The target was a TGS domain-containing protein, with the sequence: MELTQLDDDAAEGFRAEFGITEPGLDRIIKLSYELLGLISFFTIASDEVKAWSIPKGTDALKAAGKIHSDMERGFIRAEVISYNDMVKCGSLSEAHKKGLLRLEGKSYIVQDGDVITFLFNV

The starting design was a 69-residue helical minibinder: SLEEAKKEGKELFEKGIYSEKNVGFYLMYLVDEYDKGIDVKKEAKELIEVYKKYFDYEKYKMAFEELIQ

Modelled complex:
Amino acid sequence: MELTQLDDDAAEGFRAEFGITEPGLDRIIKLSYELLGLISFFTIASDEVKAWSIPKGTDALKAAGKIHSDMERGFIRAEVISYNDMVKCGSLSEAHKKGLLRLEGKSYIVQDGDVITFLFNV
Amino acid sequence: SLEEAKKEGKELFEKGIYSEKNVGFYLMYLVDEYDKGIDVKKEAKELIEVYKKYFDYEKYKMAFEELIQ
């Protein structure tokens, strides 16, 4: 089934929370995720925030594979900041300066709201 | 296989043969060894020097810093 519309809505909600777009995440989106047993993580590249839906309990290796099989195959590490730490800092740049980015391996269980940059080869 | 590619990356690096692909496989090899608890600081420092000279060190900086801590 197509989760692309839900992921787009979750990314918009993330951008609104951090002042990128209009504020407000639809409660219906959150309720749909709960019913499906899903969580969201986010990636940021060049001014683009993307949301990815994965089953609760998914590890970082499989989360990378959700984006692209090359990222799963070539996985090295995940650079992670939690949603709460991101909210406290207001930006990824400020979080980086404060040393709030964590380096996590393949077995890290992705948490709802995680902002992740995957380090991968190939 | 992927495991064979990582070992080949190590072998090519030890021979002084550097390409973006094989140094990346060697980095993956060293991360696997580190995760097993093996001290890889010497090898990681050598790989860092090659990355800084020829490839994108900054892309993997946090991983390198972990390996040499």
């Amino acid at each position: 089934m197509e989760l692309t519309q839900l992921d787009d809505d979750a990314a918009e909600g993330f951008r609104a929370e951090f002042g990128i777009t209009e504020p407000g995440l639809d409660r219906i989106i959150k309720l749909s995720y709960e019913l499906l047993g899903l969580i969201s993580f986010f990636t940021i590249a060049s001014d683009e925030v993307k949301a990815w839906s994965i089953p609760k309990g998914t590890d970082a290796l499989k989360a990378a594979g959700k984006i692209h099989s090359d990222m799963e195959r070539g996985f090295i590490r995940a650079e992670v900041i939690s949603y709460n730490d991101m909210v406290k800092c207001g930006s990824l740049s400020e979080a980086h300066k404060k040393g709030l980015l964590r380096l996590e391996g393949k077995s890290y269980i992705v948490q709802d709201g995680d902002v992740i940059t995957f380090l991968f080869n190939v | 296989s992927l495991e064979e590619a990582k070992k080949e990356g190590k072998e090519l690096f030890e021979k002084g043969i550097y390409s973006e692909k094989n140094v990346g496989f060697y980095l993956m090899y060293l991360v696997d060894e580190y995760d097993k608890g093996i001290d890889v600081k010497k090898e990681a420092k050598e790989l860092i020097e090659v990355y800084k000279k020829y490839f994108d060190y900054e892309k993997y900086k946090m991983a390198f810093e972990e390996l040499i801590q």

The site centered on a target strand bearing hydrophobic I76 and positively charged R77, with E79, L103, L119 and F120 extending the strand surface. It also took in a helical stretch from E72 to G74 and the loop residues F75, K106, N121 and V122. The binder met it mainly with helices 2 and 4, and from helix 2 its D32 and D35 formed salt bridges to target K106 and R77, respectively. All structures and outcomes here were predicted, not measured. Each round altered the parent sequence, meaning the best binder up to that point, and was compared with it.

Round 1 introduced V31M/Y60K. V31 in helix 2 only grazed target I76 and R77, whereas Y60 in helix 4 rested against I76 and hydrogen-bonded to the target backbone at F120. Upon substitution, the complex was predicted to form far less readily. No reliable binding geometry emerged, but lysine probably covered I76 poorly, offering a flexible, charged chain in place of a ring.

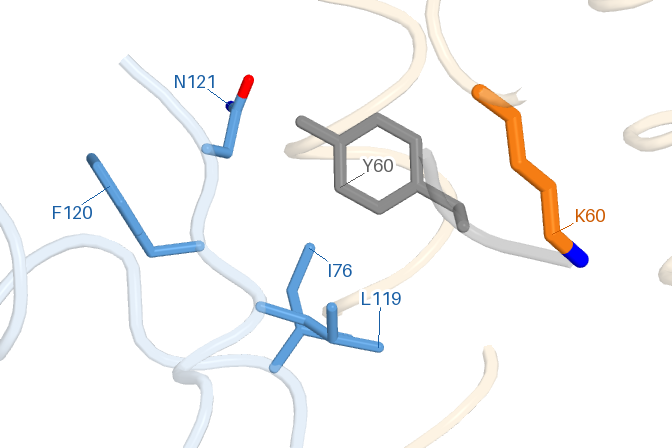
Y60K overlaid on the parent pose near target I76 and F120, with the old side chain gray, the new one orange and target residues blue. Here and below, any dashes link polar atoms that lie close in one sampled model; only those that persist from model to model count as bonds in the text.

Round 2 made S1E/L2R/D39N. The binder's loop residues S1 and D39 had no lasting contact with the target, and L2 in helix 1 brushed target R73. The predicted outcome was a large loss of affinity. The variant found no definite placement, and such sparse original contacts did not explain the loss.

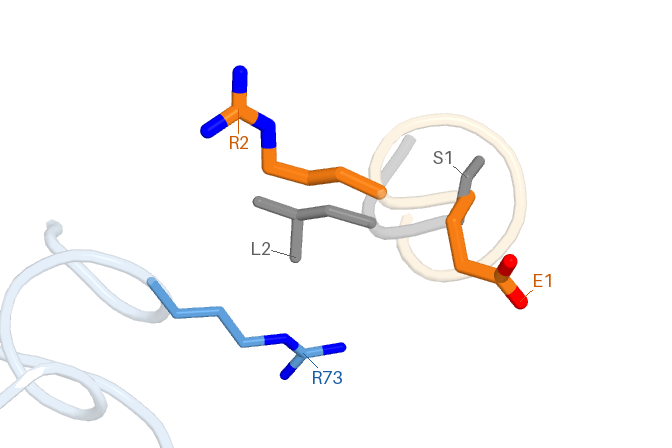
L2R and S1E overlaid on the parent pose beside target R73.

In round 3, K59E/E66Q altered helix 4, where K59 lightly touched target L119 and F120, and E66 formed a salt bridge with target R77 while lying against L103. The computed effect on binding was strongly detrimental, and the bound arrangement was uncertain. Glutamine keeps the length of glutamate without its charge, so a lost ion pair was a plausible cause, although K59E may have contributed.

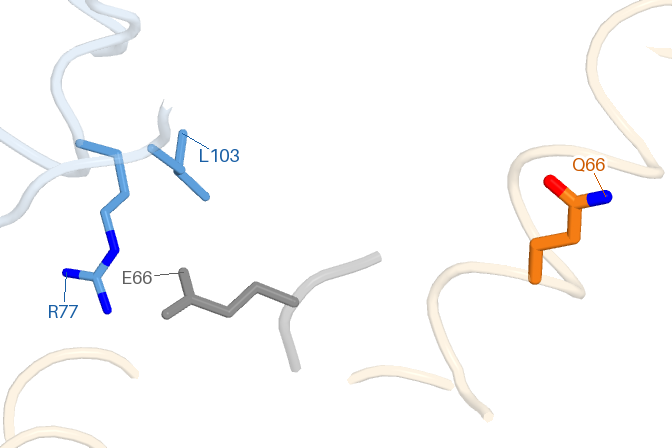
E66Q overlaid on the parent pose with target R77 and L103.

Round 4 combined L2D/F25I/M62H. L2 skimmed target R73, F25 in helix 2 skimmed N121 and V122, and M62 in helix 4 nestled against target E79, L101 and L103. These substitutions sharply reduced predicted affinity and left no dependable model of the complex. A rigid, polar histidine may have fitted the two leucines less well than pliable methionine, but its share could not be separated.

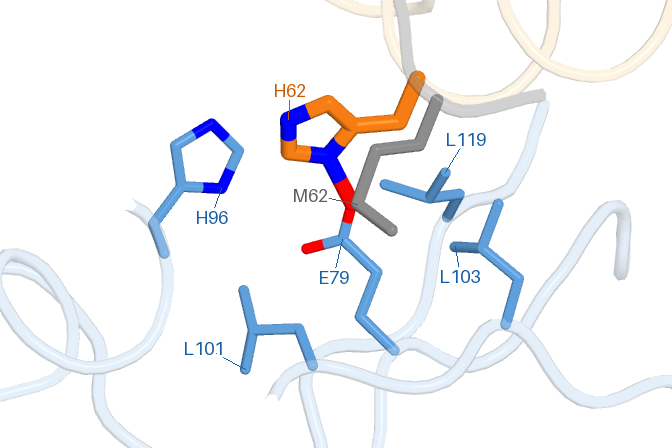
M62H among target E79, H96, L101, L103 and L119.

Round 5 tested G24N/E66K, replacing a helix 2 glycine at the edge of target N121 and the glutamate paired with target R77. The modelled complex formed much less readily and had no settled geometry. Lysine would turn attraction to R77 into repulsion, a reading consistent with round 3, though the added bulk at position 24 might also have mattered.

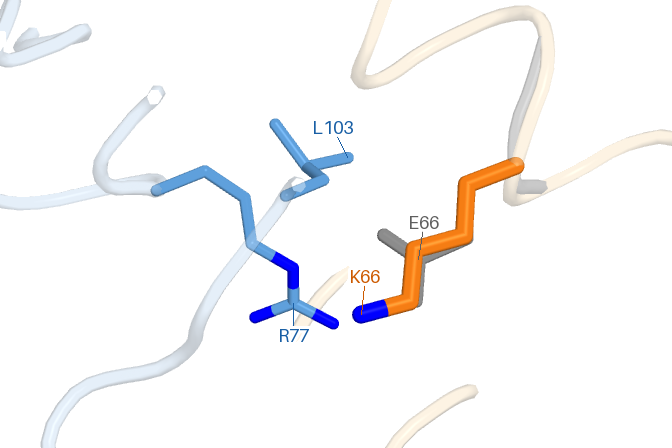
E66K placed on the parent pose near target R77 and L103.

Round 6 brought F25E/M62K. F25 had marginal contact with target N121 and V122, while M62 lay on the patch formed by E79, L101 and L103. A large loss of affinity was predicted, and the new contacts could not be assigned. Lysine might in principle pair with E79, but the cost of holding a charge against leucines, or of losing the ring at 25, may have been greater.

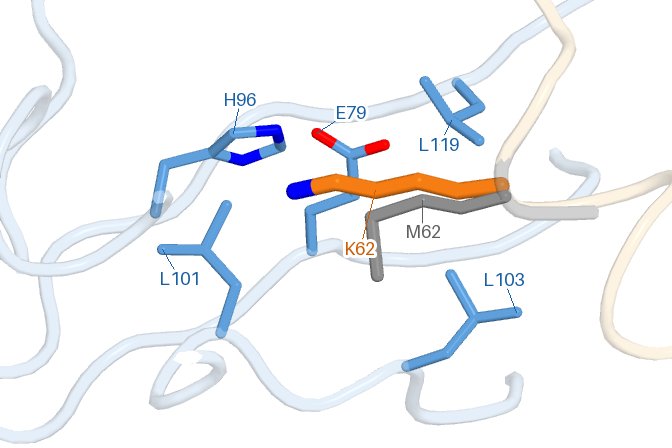
M62K placed on the parent pose near target E79, L101 and L103.

In round 7, K59E/Y60D/A63G changed three helix 4 residues. Y60 engaged target I76 and F120, K59 grazed L119 and F120, and A63 just reached I76, L103 and L119. The predicted effect was severely detrimental, with no trustworthy bound structure. Likely reasons included the removal of nonpolar surface, two new acids beside a hydrophobic patch, and the tendency of glycine to loosen a helix.

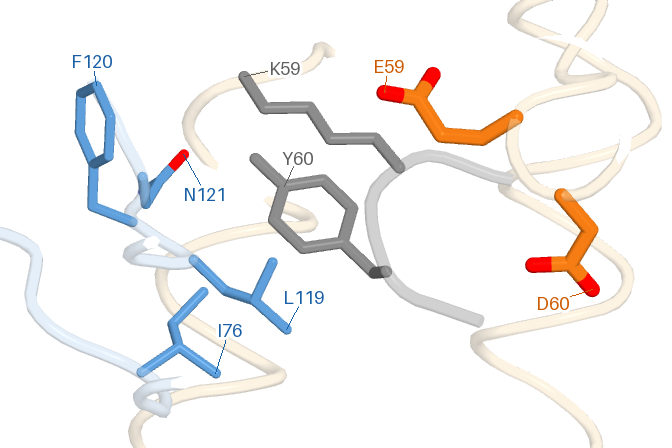
Y60D and K59E overlaid on the parent pose with target I76, L119 and F120.

Round 8 made L2Y/K59L at two peripheral positions, L2 near target R73 and K59 near target L119 and F120. The pair greatly reduced computed affinity. The binder could not be placed with confidence, and the faint contacts of the original residues offered no clear explanation.

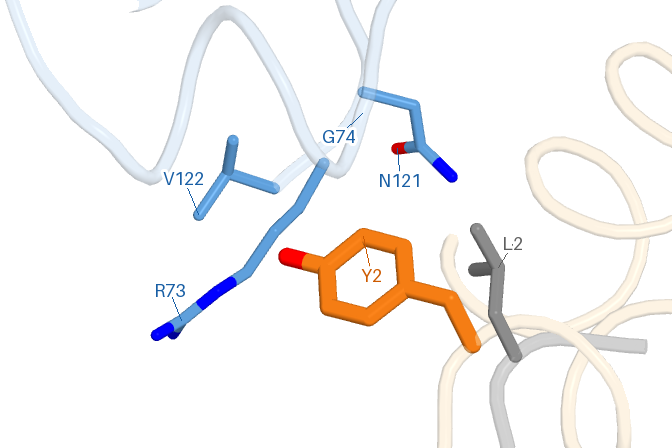
L2Y with target R73, G74, N121 and V122.

Round 9 examined G24N/Y60F. G24 scarcely met target N121, and Y60 supplied both packing against I76 and a hydrogen bond to the F120 backbone. The complex was predicted to form less readily, and its geometry was unresolved. Phenylalanine retains the ring but lacks the hydroxyl. Since the decline was milder than in rounds with lysine or aspartate here, both parts of tyrosine may have counted, although each variant carried other substitutions.

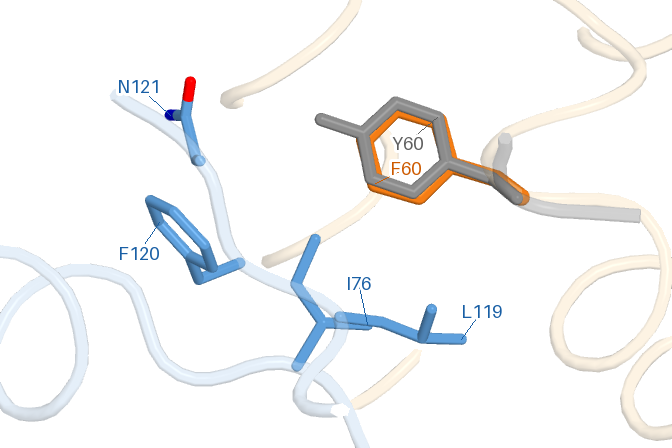
Y60F with target I76, L119, F120 and N121.

Round 10 introduced M28F/K59R/M62K. M28 in helix 2 pressed against target G74, I76 and N121, K59 bordered L119 and F120, and M62 covered E79, L101 and L103. The prediction was a steep loss of affinity, without a credible binding mode. A rigid ring at 28 might have crowded the target surface, and lysine at 62 was again suspect.

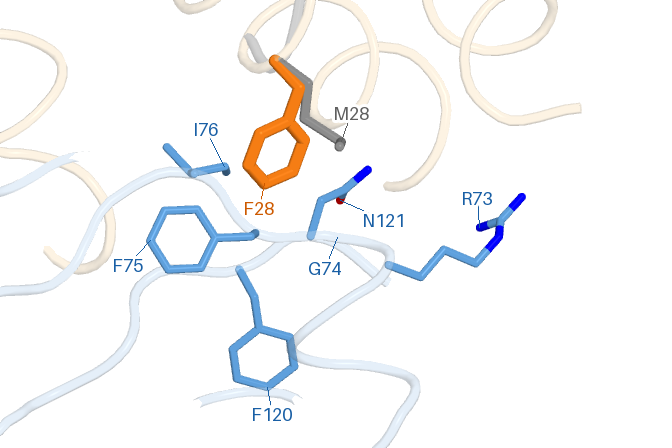
M28F superimposed on the parent pose near target G74, I76 and N121.

Round 11 tried S1E/L2R/A63V. S1 had no steady partner, L2 brushed target R73, and A63 made only glancing contact with target I76, L103 and L119. The effect on predicted binding was favorable, and the variant became the parent sequence. V63 now packed against I76, R77 and L103, R2 lay along R73 despite their like charges, and E1 remained free. Valine's extra methyl groups probably filled space that alanine had left open. Round 2 had shared S1E/L2R, which pointed to either the presence of A63V or the absence of D39N as the difference.

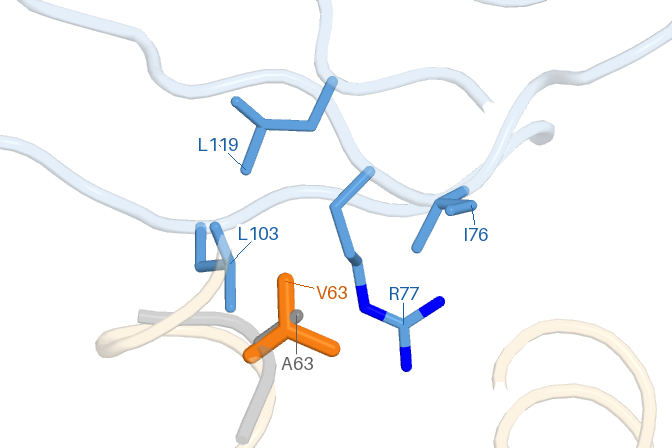
A63V with target I76, R77, L103 and L119.

Round 12 applied R2F/M62K to this parent, exchanging the arginine alongside target R73 and the methionine on target E79, L101 and L103. The substitutions greatly reduced expected affinity, and no firm placement was found. Every variant containing M62K had fared badly, suggesting that lysine suited this patch poorly, although it was never tested alone.

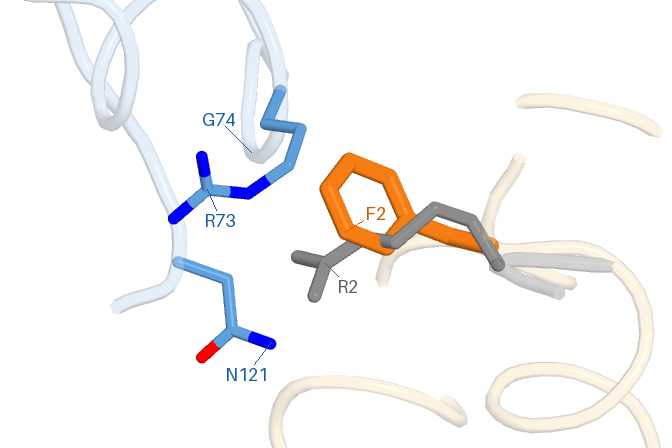
R2F superimposed on the parent pose near target R73, G74 and N121.

Round 13 made R2D/K59R. R2 had held its positive charge close to target R73, and K59 had only skirted target L119 and F120. The modelled complex formed more readily, and both substitutions were carried forward. D2 kept the packing against R73 without the like-charge pairing, while R59 gained a hydrogen bond to the F120 backbone. Relief of repulsion, the longer reach of arginine's hydrogen-bond donors, or both could account for the gain.

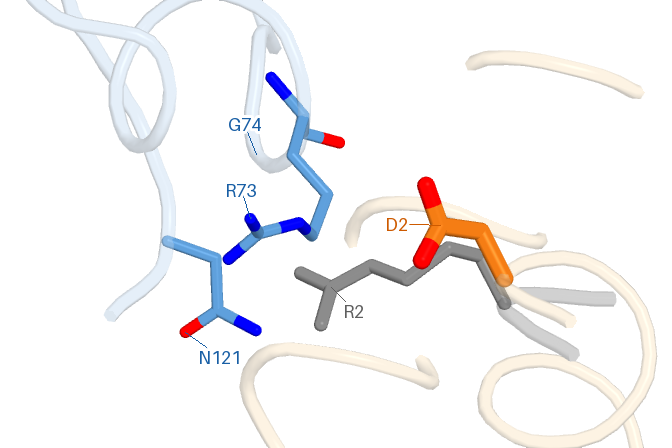
R2D with target R73, G74 and N121.

Round 14 tested D2R/E11K in helix 1, where D2 rested on target R73 and E11 had no persistent target contact. The predicted outcome was a loss of affinity, so the parent sequence was retained. R2 again lay against the like-charged R73, and K11 found no partner. Renewed repulsion was a reasonable inference, though reversing the charge at 11 might have acted indirectly.

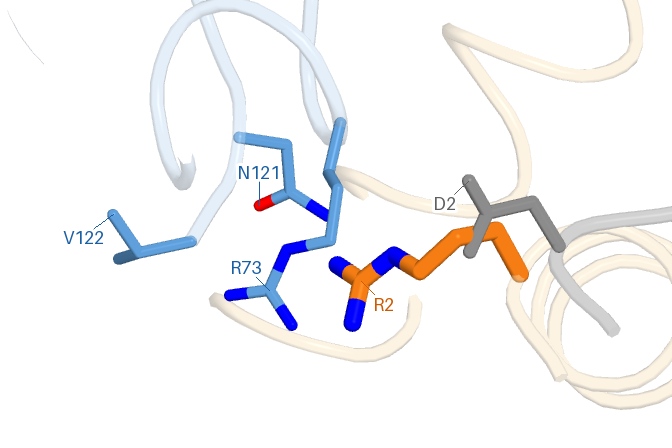
D2R with target R73, N121 and V122.

In round 15, D2T/F25Y/V63A replaced the aspartate against target R73, the phenylalanine grazing N121 and the valine seated on I76 and R77. The computed effect was strongly detrimental, leaving the new contacts undetermined. Shrinking residue 63 probably undid the packing gained in round 11, with an unknown contribution from the other two changes.

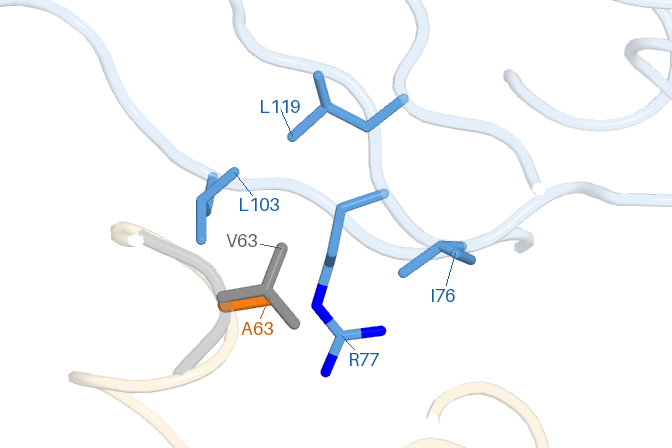
V63A overlaid on the parent pose with target I76, R77, L103 and L119.

Round 16 combined F25Q/L27I/E66D. F25 lightly touched target N121, L27 in helix 2 packed against I76, and E66 paired with R77 beside L103. The substitutions sharply reduced predicted affinity, and no reliable complex was obtained. Although two were conservative, aspartate may have been too short to reach R77, and β-branched isoleucine may have presented the wrong shape to I76. Losing the ring at 25 was another possible cause.

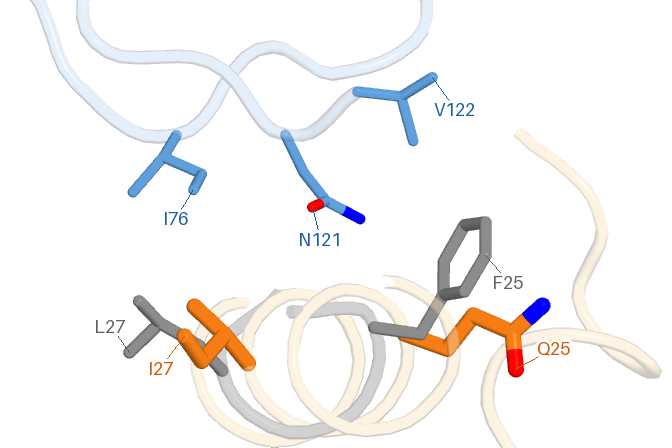
L27I and F25Q overlaid on the parent pose with target I76, N121 and V122.

Round 17 introduced D2R/M28A. D2 lay against target R73, and M28 against target G74, I76 and N121. The complex was predicted to form more readily, and the variant became the parent sequence. A28 only brushed target F75 and I76, but R2 now hydrogen-bonded to the target backbone at E72, R73 and F75 and packed against R73 and F75, albeit near the like charge of K106. Binder F25 came to rest on R73, and binder K21 made a backbone hydrogen bond to N121 while bringing its own charge near R73. Binder M62 lost its packing on E79 and L103.

D2R had also appeared in round 14, where M28 was present and these hydrogen bonds were absent. Trimming the methionine may have let the binder settle differently, giving arginine access to backbone carbonyls. That remained an inference, since round 14 also carried E11K and M28A was never tested alone.

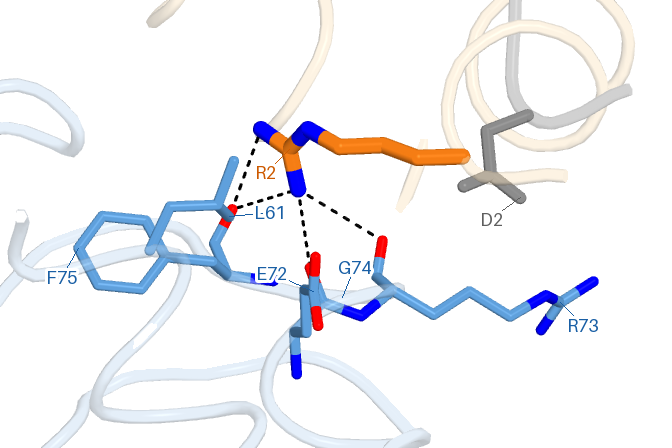
D2R with target L61, E72, R73, G74 and F75.

The best design overall was that of round 17, which differed from the start by S1E/L2R/M28A/K59R/A63V. It was predicted to bind far better than the starting design, with a confidently modelled interface in which binder E1 also formed a salt bridge to target R73. Its sequence was: EREEAKKEGKELFEKGIYSEKNVGFYLAYLVDEYDKGIDVKKEAKELIEVYKKYFDYERYKMVFEELIQ

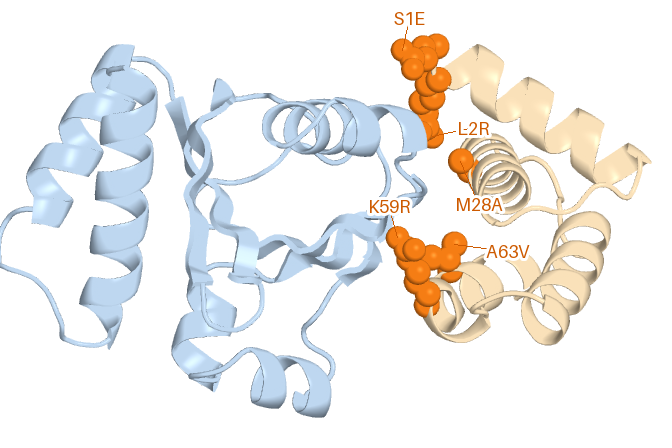
The final complex, with the target pale blue, the binder pale orange and side chains that differ from the start shown as orange spheres.

The predictions favored a binder that surrounded target I76 with nonpolar side chains, namely leucine at 27, tyrosine at 60 and valine at 63, and that hydrogen-bonded to the target's F120 backbone through Y60 and R59. Around this center, acidic binder residues matched the target's positive charges, D35 and E66 with R77, D32 with K106, and E1 with R73. At the target's E72–F75 edge, the preferred combination was arginine at binder position 2, a small residue at 28 and phenylalanine at 25.

The predictions disfavored variants that replaced Y60, that neutralized, reversed or shortened E66, or that put a ring at 2 or 28, isoleucine at 27, lysine or histidine at 62, or something smaller than valine at 63. Because substitutions always came in groups, these preferences applied most securely to combinations, as shown by arginine at 2, whose predicted value depended on the rest of the binder.